# Interface mutations in a minibinder against a pyridoxamine 5'-phosphate oxidase family protein

The target was a pyridoxamine 5'-phosphate oxidase family protein from *Reichenbachiella* sp.

Target sequence: MLGKLANDQIDNLLHGEKVGRLACQQDGMTYIVPVSYAYKGGQVYIHTSEGQKIEMMRMNPNVAFEVDRIMDMNNWQSAVLTGTYKELEGKEIEEAMLILTSRFMPFRTSETVPSKYGMEKIHFDQKPKTRSVVFKIEVLEKTGRYEKG

Starting binder sequence: MSEEFKKMMSDPRFRKVFFKKAVKSEDRGEMLRKLKIFAMFIGEDKEDFSKLAKFMGKNFGVDSKFLIKKFNSGSEEERLELRKEMVEKLDKLQ

A model of the two together, with the target as the first chain:
Amino acid sequence: MLGKLANDQIDNLLHGEKVGRLACQQDGMTYIVPVSYAYKGGQVYIHTSEGQKIEMMRMNPNVAFEVDRIMDMNNWQSAVLTGTYKELEGKEIEEAMLILTSRFMPFRTSETVPSKYGMEKIHFDQKPKTRSVVFKIEVLEKTGRYEKG
Amino acid sequence: MSEEFKKMMSDPRFRKVFFKKAVKSEDRGEMLRKLKIFAMFIGEDKEDFSKLAKFMGKNFGVDSKFLIKKFNSGSEEERLELRKEMVEKLDKLQ
Repeated sequence: MLGKLANDQIDNLLHGEKVGRLACQQDGMTYIVPVSYAYKGGQVYIHTSEGQKIEMMRMNPNVAFEVDRIMDMNNWQSAVLTGTYKELEGKEIEEAMLILTSRFMPFRTSETVPSKYGMEKIHFDQKPKTRSVVFKIEVLEKTGRYEKG
Repeated sequence: MSEEFKKMMSDPRFRKVFFKKAVKSEDRGEMLRKLKIFAMFIGEDKEDFSKLAKFMGKNFGVDSKFLIKKFNSGSEEERLELRKEMVEKLDKLQ
């Protein structure tokens, strides 16, 4: 059976997934990249690096965003959002980072990391080579499709 | 621990928000777990270490002035040892 997702089914798909595909366009050039995201209050939140996609969206804020869940060729869901890029600053960054923290923070509260082992295993860059950008997609339209065999 | 969470914790703006959330946790165990995670990602950041040390001093009797001075003037090796010490203290409080 092929059909359209209802709005609550689209929302469930967006809440359930962690990676989507961001599409942007500027001066006839189309660019599509996978991004990690959080979905809350009907909006998409993304923390990412500076680069080509950010430069393009600053010049043309009209974007599309796609999320899917594909079990097999006869069982899948897909949602496409259209909306506008909004780069966040100040308090909006704090809100977005809280949303992103809740989405990606480890689930187990009882998880133990030995101090010696954990400290030596943590590898991180204190001075990122490229700046990070926090933005949201202000969603204008949502459409979804599915197949159920 | 996901790679996306590690990438976010490398952003000092994210660590600032994470610390604020940690100190406002309703549950003591959750607060201590989050502070332990924060301590593990401080790296060489003097402001982050200072915030943690001051909170520990106010709430758990740590000598924050001594630790901050030592962290700010120390080598990379000394700062790593201080971070390990802080994580150990947090473990013992659980």

All structures and effects on binding described here were computed rather than measured.

## The contacts around target residues 116–125

The first trial introduced S10K/F41L. Binder S10, in helix 1, only grazed target D125 and P128, while F41, in helix 3, rested against target I122 and F124. Swapped into the starting design, the pair boosted predicted binding and became the running best. L41 kept only target I122 and K10 remained peripheral, but binder D11 and R13 gained hydrogen bonds to target S132, and binder F14 reached target H47. The benefit may have come from this better seating nearby, though neither mutation was tested alone.

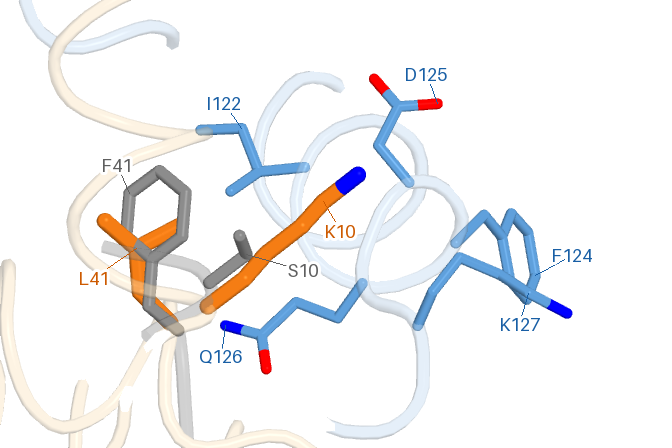
F41L and S10K near target I122, F124, D125, Q126 and K127, with old side chains in gray, new ones in orange and target residues in blue. Dashes in these pictures mark polar contacts in a single prediction; a bond that most other predictions lack is treated as absent in the text.

Trial 2 combined I42V/K84E. Binder loop residue I42 brushed target Q126, and K84, in helix 6, lay against target M119 and formed a salt bridge with target E120. Predicted affinity went up, and both mutations were carried forward. In a shifted pose, V42 grazed target F124 and E84 met target K116 and M119. Binder F5 and F14 reached target T101 and V134, respectively, and binder K6 now paired with target E120. An acidic side chain plausibly suited the neighbouring target lysine, although the shift may have mattered as much.

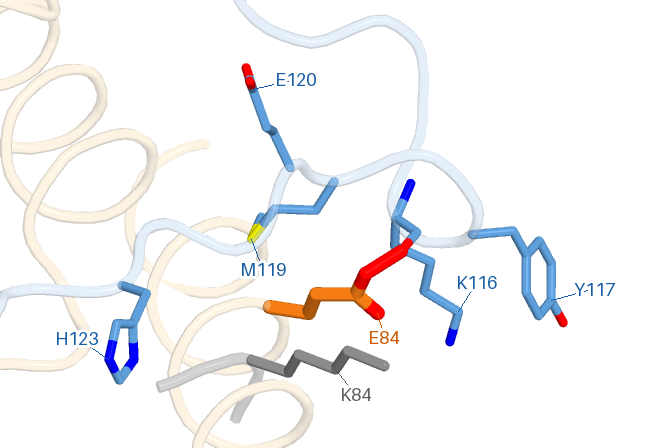
K84E beside target K116, Y117, M119, E120 and H123.

## The hydrophobic face and its flanking loop

In trial 3, F14I/R83L altered helices 2 and 6. Binder F14 had nestled among target H47, M97, L100, T101 and V134, while R83 touched target M119 and hydrogen-bonded to the backbone of target E120. The binding prediction was essentially no change, and the running best stood. I14 retained only target H47 and M97, and L83 only target M119. A new hydrogen bond from binder D11 to target H47 may have offset some of the losses.

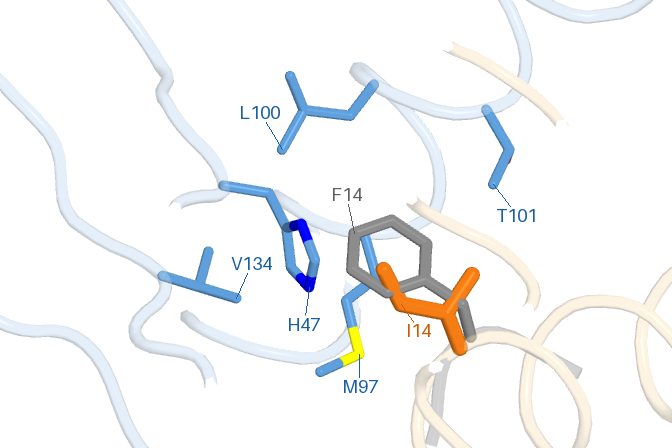
F14I among target H47, M97, L100, T101 and V134.

Trial 4, L41R/L80P, replaced binder L41, which contacted target I122, and L80 of helix 6, which lay against target M119 and K121. Computed affinity for the target was reduced, and the pair was dropped. R41 scarcely reached target I122, and P80 made no lasting contact. The loss of both nonpolar contacts was a likely cause, perhaps compounded by proline's tendency to disrupt helices.

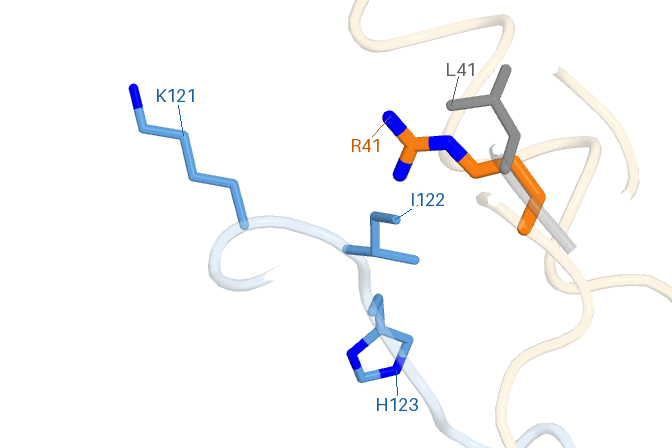
L41R beside target K121, I122 and H123.

Trial 5 tested F5E/E84Y. The ring of binder F5, in helix 1, sat against target T101, F104, M105 and P106, and E84 adjoined target K116 and M119. The variant's modelled grip loosened greatly, and it was discarded. No reliable pose emerged, so new contacts could not be assigned. Placing a carboxylate on a largely nonpolar patch was probably costly, but a contribution from Y84 could not be excluded.

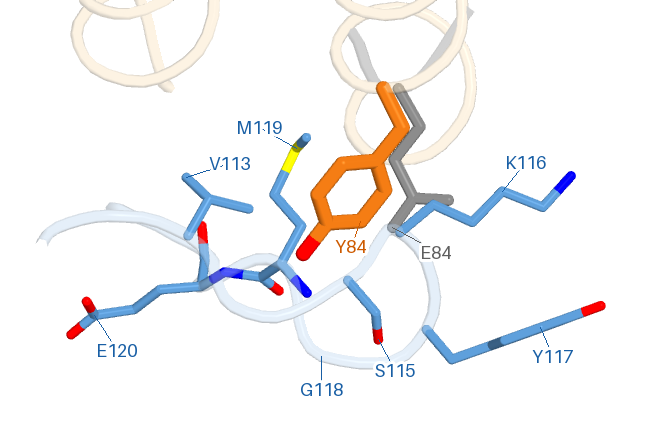
E84Y laid onto the earlier design's pose, near target V113, K116, M119 and E120.

Trial 6 made E4K/F18Y. Binder E4, in helix 1, hydrogen-bonded to target S36 and leaned on target F104, while F18, in helix 2, touched target M105. Placed in the running best, the mutations impaired predicted binding and were not kept. K4 exchanged the bond to target S36 for one to the backbone of target H47, and Y18 stayed on target M105. Binder F5 and M8 lost target T101 and L100, respectively, suggesting that the charge reversal may have unsettled helix 1.

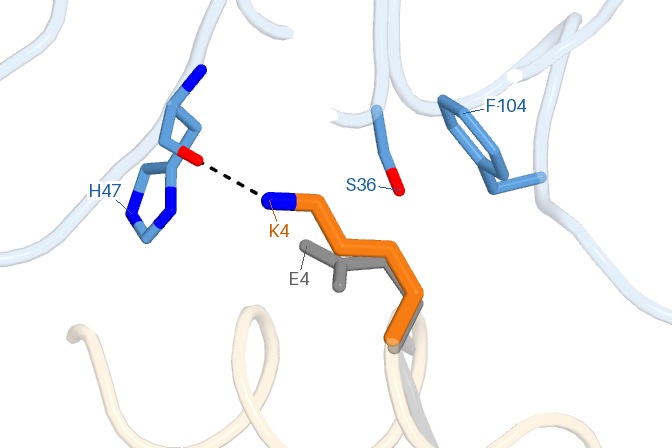
E4K with target S36, H47 and F104.

Trial 7, R33K/M40E, concerned helix 3, where binder R33 hydrogen-bonded to the backbone of target P106 and F107, and M40 rested on target V113. Expected affinity stayed about level, and the running best was retained. K33 only skimmed target T109, and E40 lay against target P114. The original contacts apparently contributed little, unless the two mutations had opposing effects.

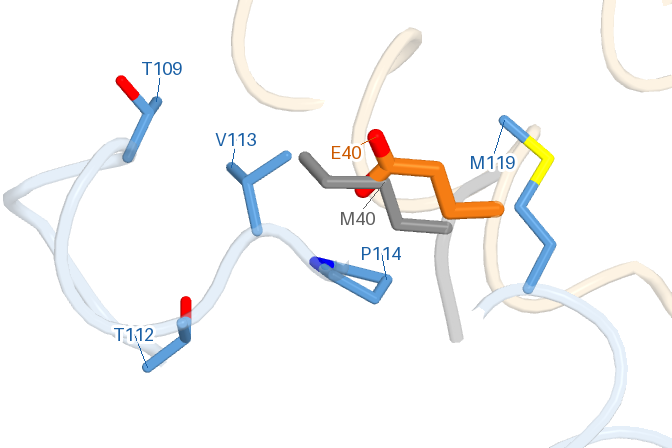
M40E near target T109, T112, V113, P114 and M119.

Trial 8 paired F14M/E44D. Binder F14 still occupied the site formed by target H47, M97, L100, T101 and V134, whereas loop residue E44 made only glancing contact with target I122 and F124. The predicted result was a gain in binding, and this variant became the running best. M14 kept target H47, M97 and L100. D44 formed a backbone-to-backbone hydrogen bond with target I122, lay against and bonded to target H123, and bonded to the backbone of target F124. The shorter acid plausibly let the two loops draw together, although its effect was not separated from that of M14.

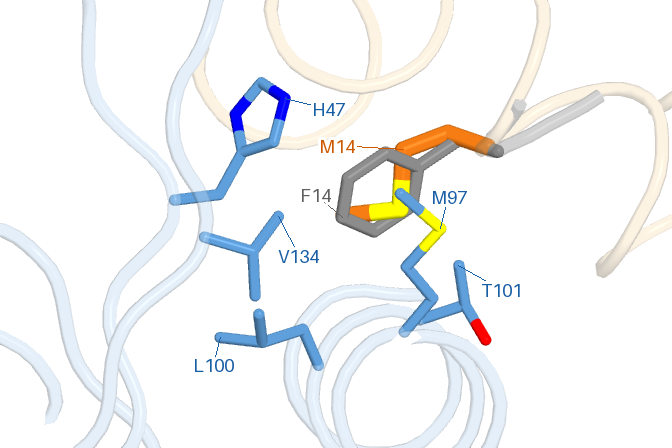
F14M among target H47, M97, L100, T101 and V134.

## Binder helix 1 and the surface around target L100 and F104

Trial 9 introduced F5Y/K6R into helix 1. Binder F5 covered target T101, F104, M105 and P106, while K6 by then had no persistent partner. Modelled affinity fell, and the mutations were set aside. Y5 lost target T101, R6 found no partner, and binder D44 lost its backbone bond to target I122. The added hydroxyl may have fitted the nonpolar patch poorly, with effects spreading along the interface.

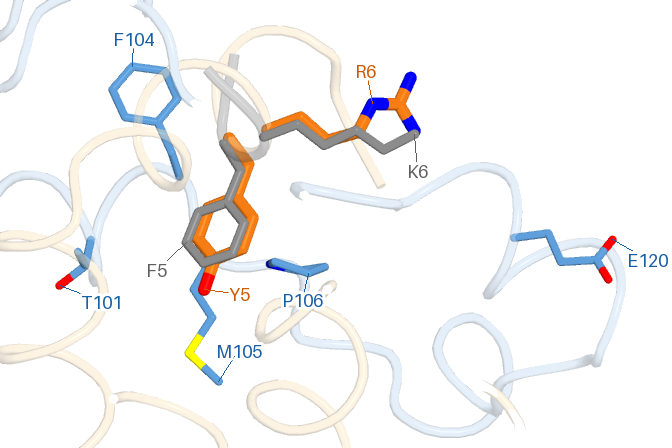
F5Y and K6R with target T101, F104, M105, P106 and E120.

In trial 10, E4I/L80R replaced the binder glutamate bonded to target S36 and the leucine lying on target M119 and K121. The predicted hold on the target weakened, leaving the running best in place. I4 still touched target S36 and F104, but its side chain could not hydrogen-bond, and R80 had no stable contact. Either loss could have been responsible, and arginine may also have been repelled by target K121.

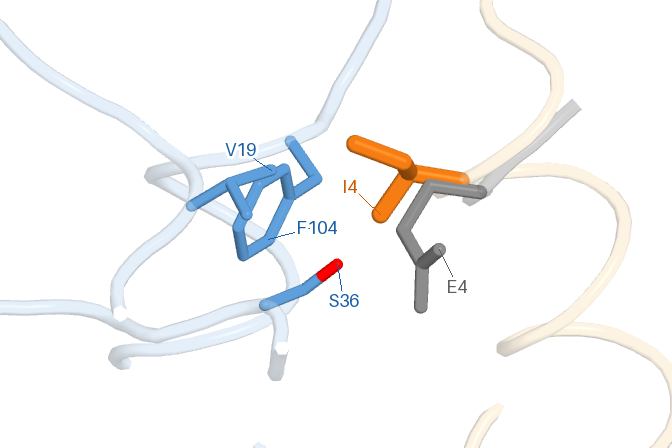
E4I beside target V19, S36 and F104.

Trial 11 examined M8W/K10F, both in helix 1. Binder M8 fitted against target L100 and F104, and K10 lightly touched target F124. Introduced into the running best, the pair severely impaired predicted binding and was rejected. The complex could not be modelled with confidence, so contacts offered no explanation. One possibility was that rigid, bulky tryptophan did not fit where flexible methionine had.

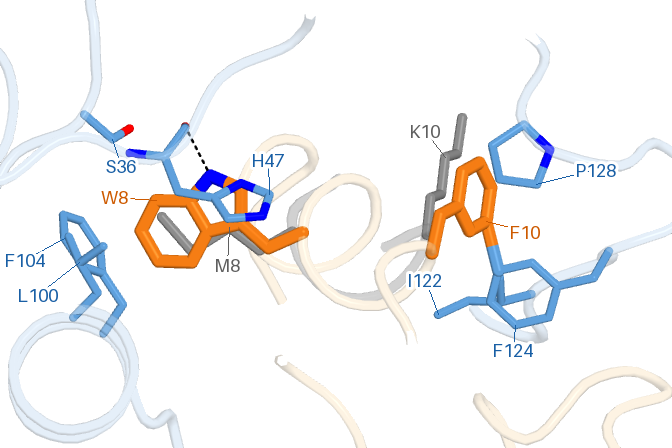
M8W and K10F with target residues including H47, L100, F104 and F124.

Trial 12, M14F/G43A, restored the original residue at binder position 14, where methionine contacted target H47, M97 and L100, and replaced a loop glycine that grazed target I122 and F124. Computed affinity went down, so M14 and G43 were retained. F14 regained target V134, but A43 made no sustained contact, and binder D11 and R15 lost their interactions with target H47 and F124, respectively. Since position 14 had appeared tolerant, restricting the loop beside binder D44 was a plausible cause, though the ring may also have displaced D11.

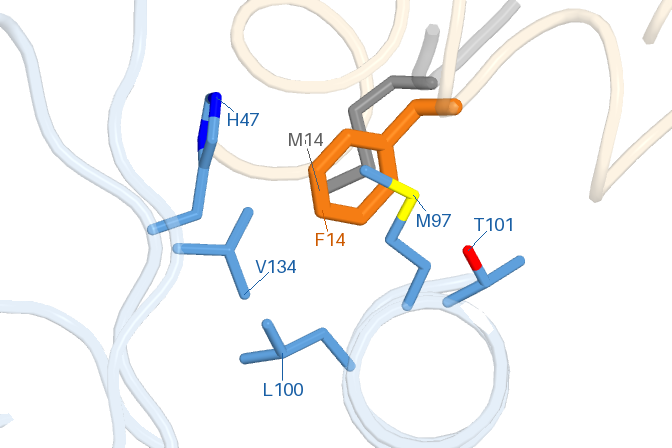
M14F among target H47, M97, L100, T101 and V134.

Trial 13 tested F5L/M8F, changing the binder ring on target T101, F104, M105 and P106 and the methionine on target L100 and F104. The prediction was a loss of binding, and neither mutation was adopted. L5 reached only target T101 and P106, whereas F8 kept the methionine's partners and added target H47. Extra bulk at position 8 apparently could not replace the coverage lost at position 5.

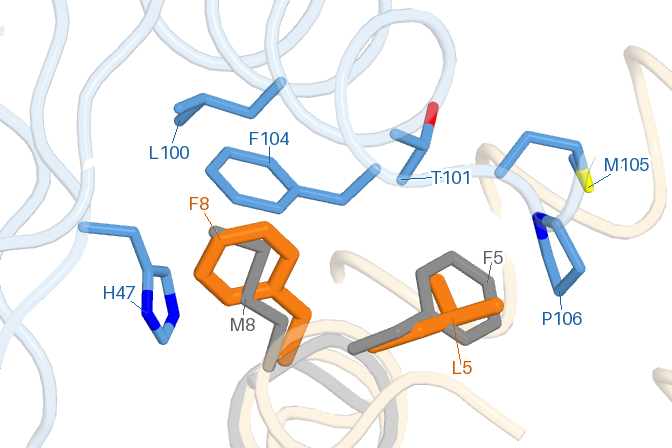
F5L and M8F against target H47, L100, T101, F104, M105 and P106.

## Binder helix 2 along target E94–L98

Trial 14 combined V17F/D91M. Binder V17, in helix 2, was tucked against target E94, M97 and L98, while D91, in helix 6, had no regular target contact. Predicted affinity was sharply reduced, and the running best stood. F17 lost target E94, and M91 reached target V113. Binder R13 also left target M97, and binder E88 lost its salt bridge to target K116. The ring may have been too large for the space between the helices, although M91 could have disturbed helix 6.

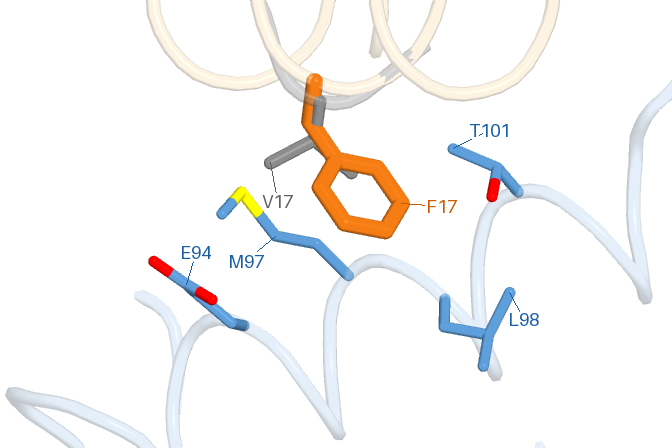
V17F beside target E94, M97, L98 and T101.

Trial 15 made R13K/L80A. Binder R13, in helix 2, lay along target M97 and hydrogen-bonded to the backbone of target S132, and L80 contacted target M119 and K121. The computed grip slackened markedly, and the variant was dropped. The pose shifted, with K13 keeping target M97 but not the hydrogen bond, and A80 losing steady contact. Lysine preserved the charge but probably lacked arginine's reach and bonding geometry, while alanine seemed too short to replace leucine.

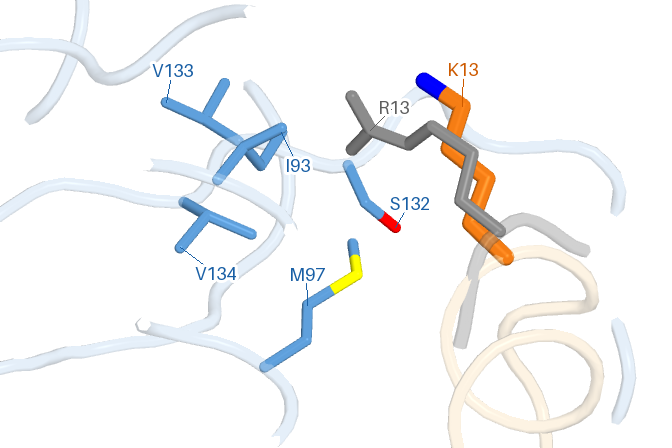
R13K with target I93, M97, S132, V133 and V134.

Trial 16, R13A/V17P, changed the same binder arginine, which spanned target M97 and S132, together with the valine on target E94, M97 and L98. Substituted into the running best, these mutations greatly weakened predicted binding and were not retained. A13 hardly reached target M97 and had no bond to target S132, while P17 kept only target M97 and L98. Removing the arginine and placing proline within helix 2 probably both contributed.

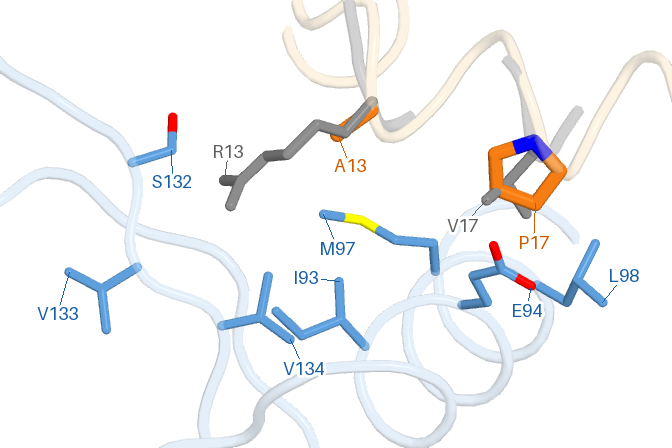
V17P and R13A with target residues including E94, M97, L98 and S132.

## The interface as a whole

The best design was that of trial 8, carrying S10K/F14M/F41L/I42V/E44D/K84E. It was predicted to bind far better than the starting design, and its interface was modelled with confidence.

Final binder sequence: MSEEFKKMMKDPRMRKVFFKKAVKSEDRGEMLRKLKIFAMLVGDDKEDFSKLAKFMGKNFGVDSKFLIKKFNSGSEEERLELREEMVEKLDKLQ

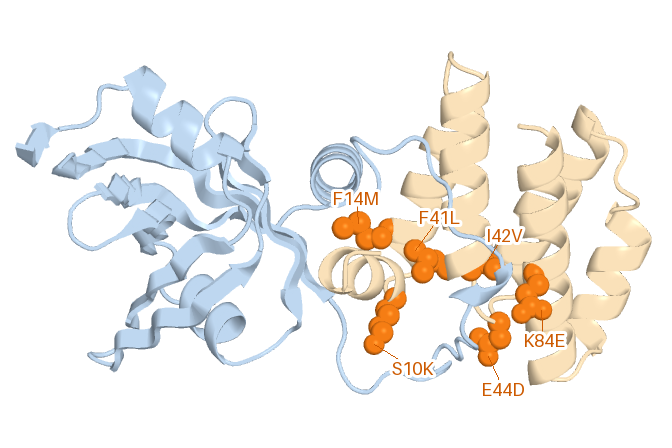
The final complex, with the target in pale blue, the binder in pale orange and side chains that differ from the start as orange spheres.

Because mutations came in pairs, preferences at single positions remained inferences. Against the target surface from M97 to P106, the predictions favored a closely fitted nonpolar face: phenylalanine at binder position 5, flexible methionine at 8, compact valine at 17 and a hydrophobic residue at the more tolerant position 14, where the best design had methionine. Around this face, they favored hydrogen bonds from binder E4 to target S36, from binder R13 to the backbone of target S132, and from binder D44, preceded by glycine, to target I122–F124. On helix 6, they favored leucine at 80 against target M119 and K121, and glutamate at 84 near target K116.

Binder positions 33, 40 and 83 appeared more permissive. The predictions argued against charged residues at the nonpolar positions 5, 41 and 80, aromatic bulk at 8 or 17, proline within the contacting helices, and even conservative replacements of binder F5 or R13.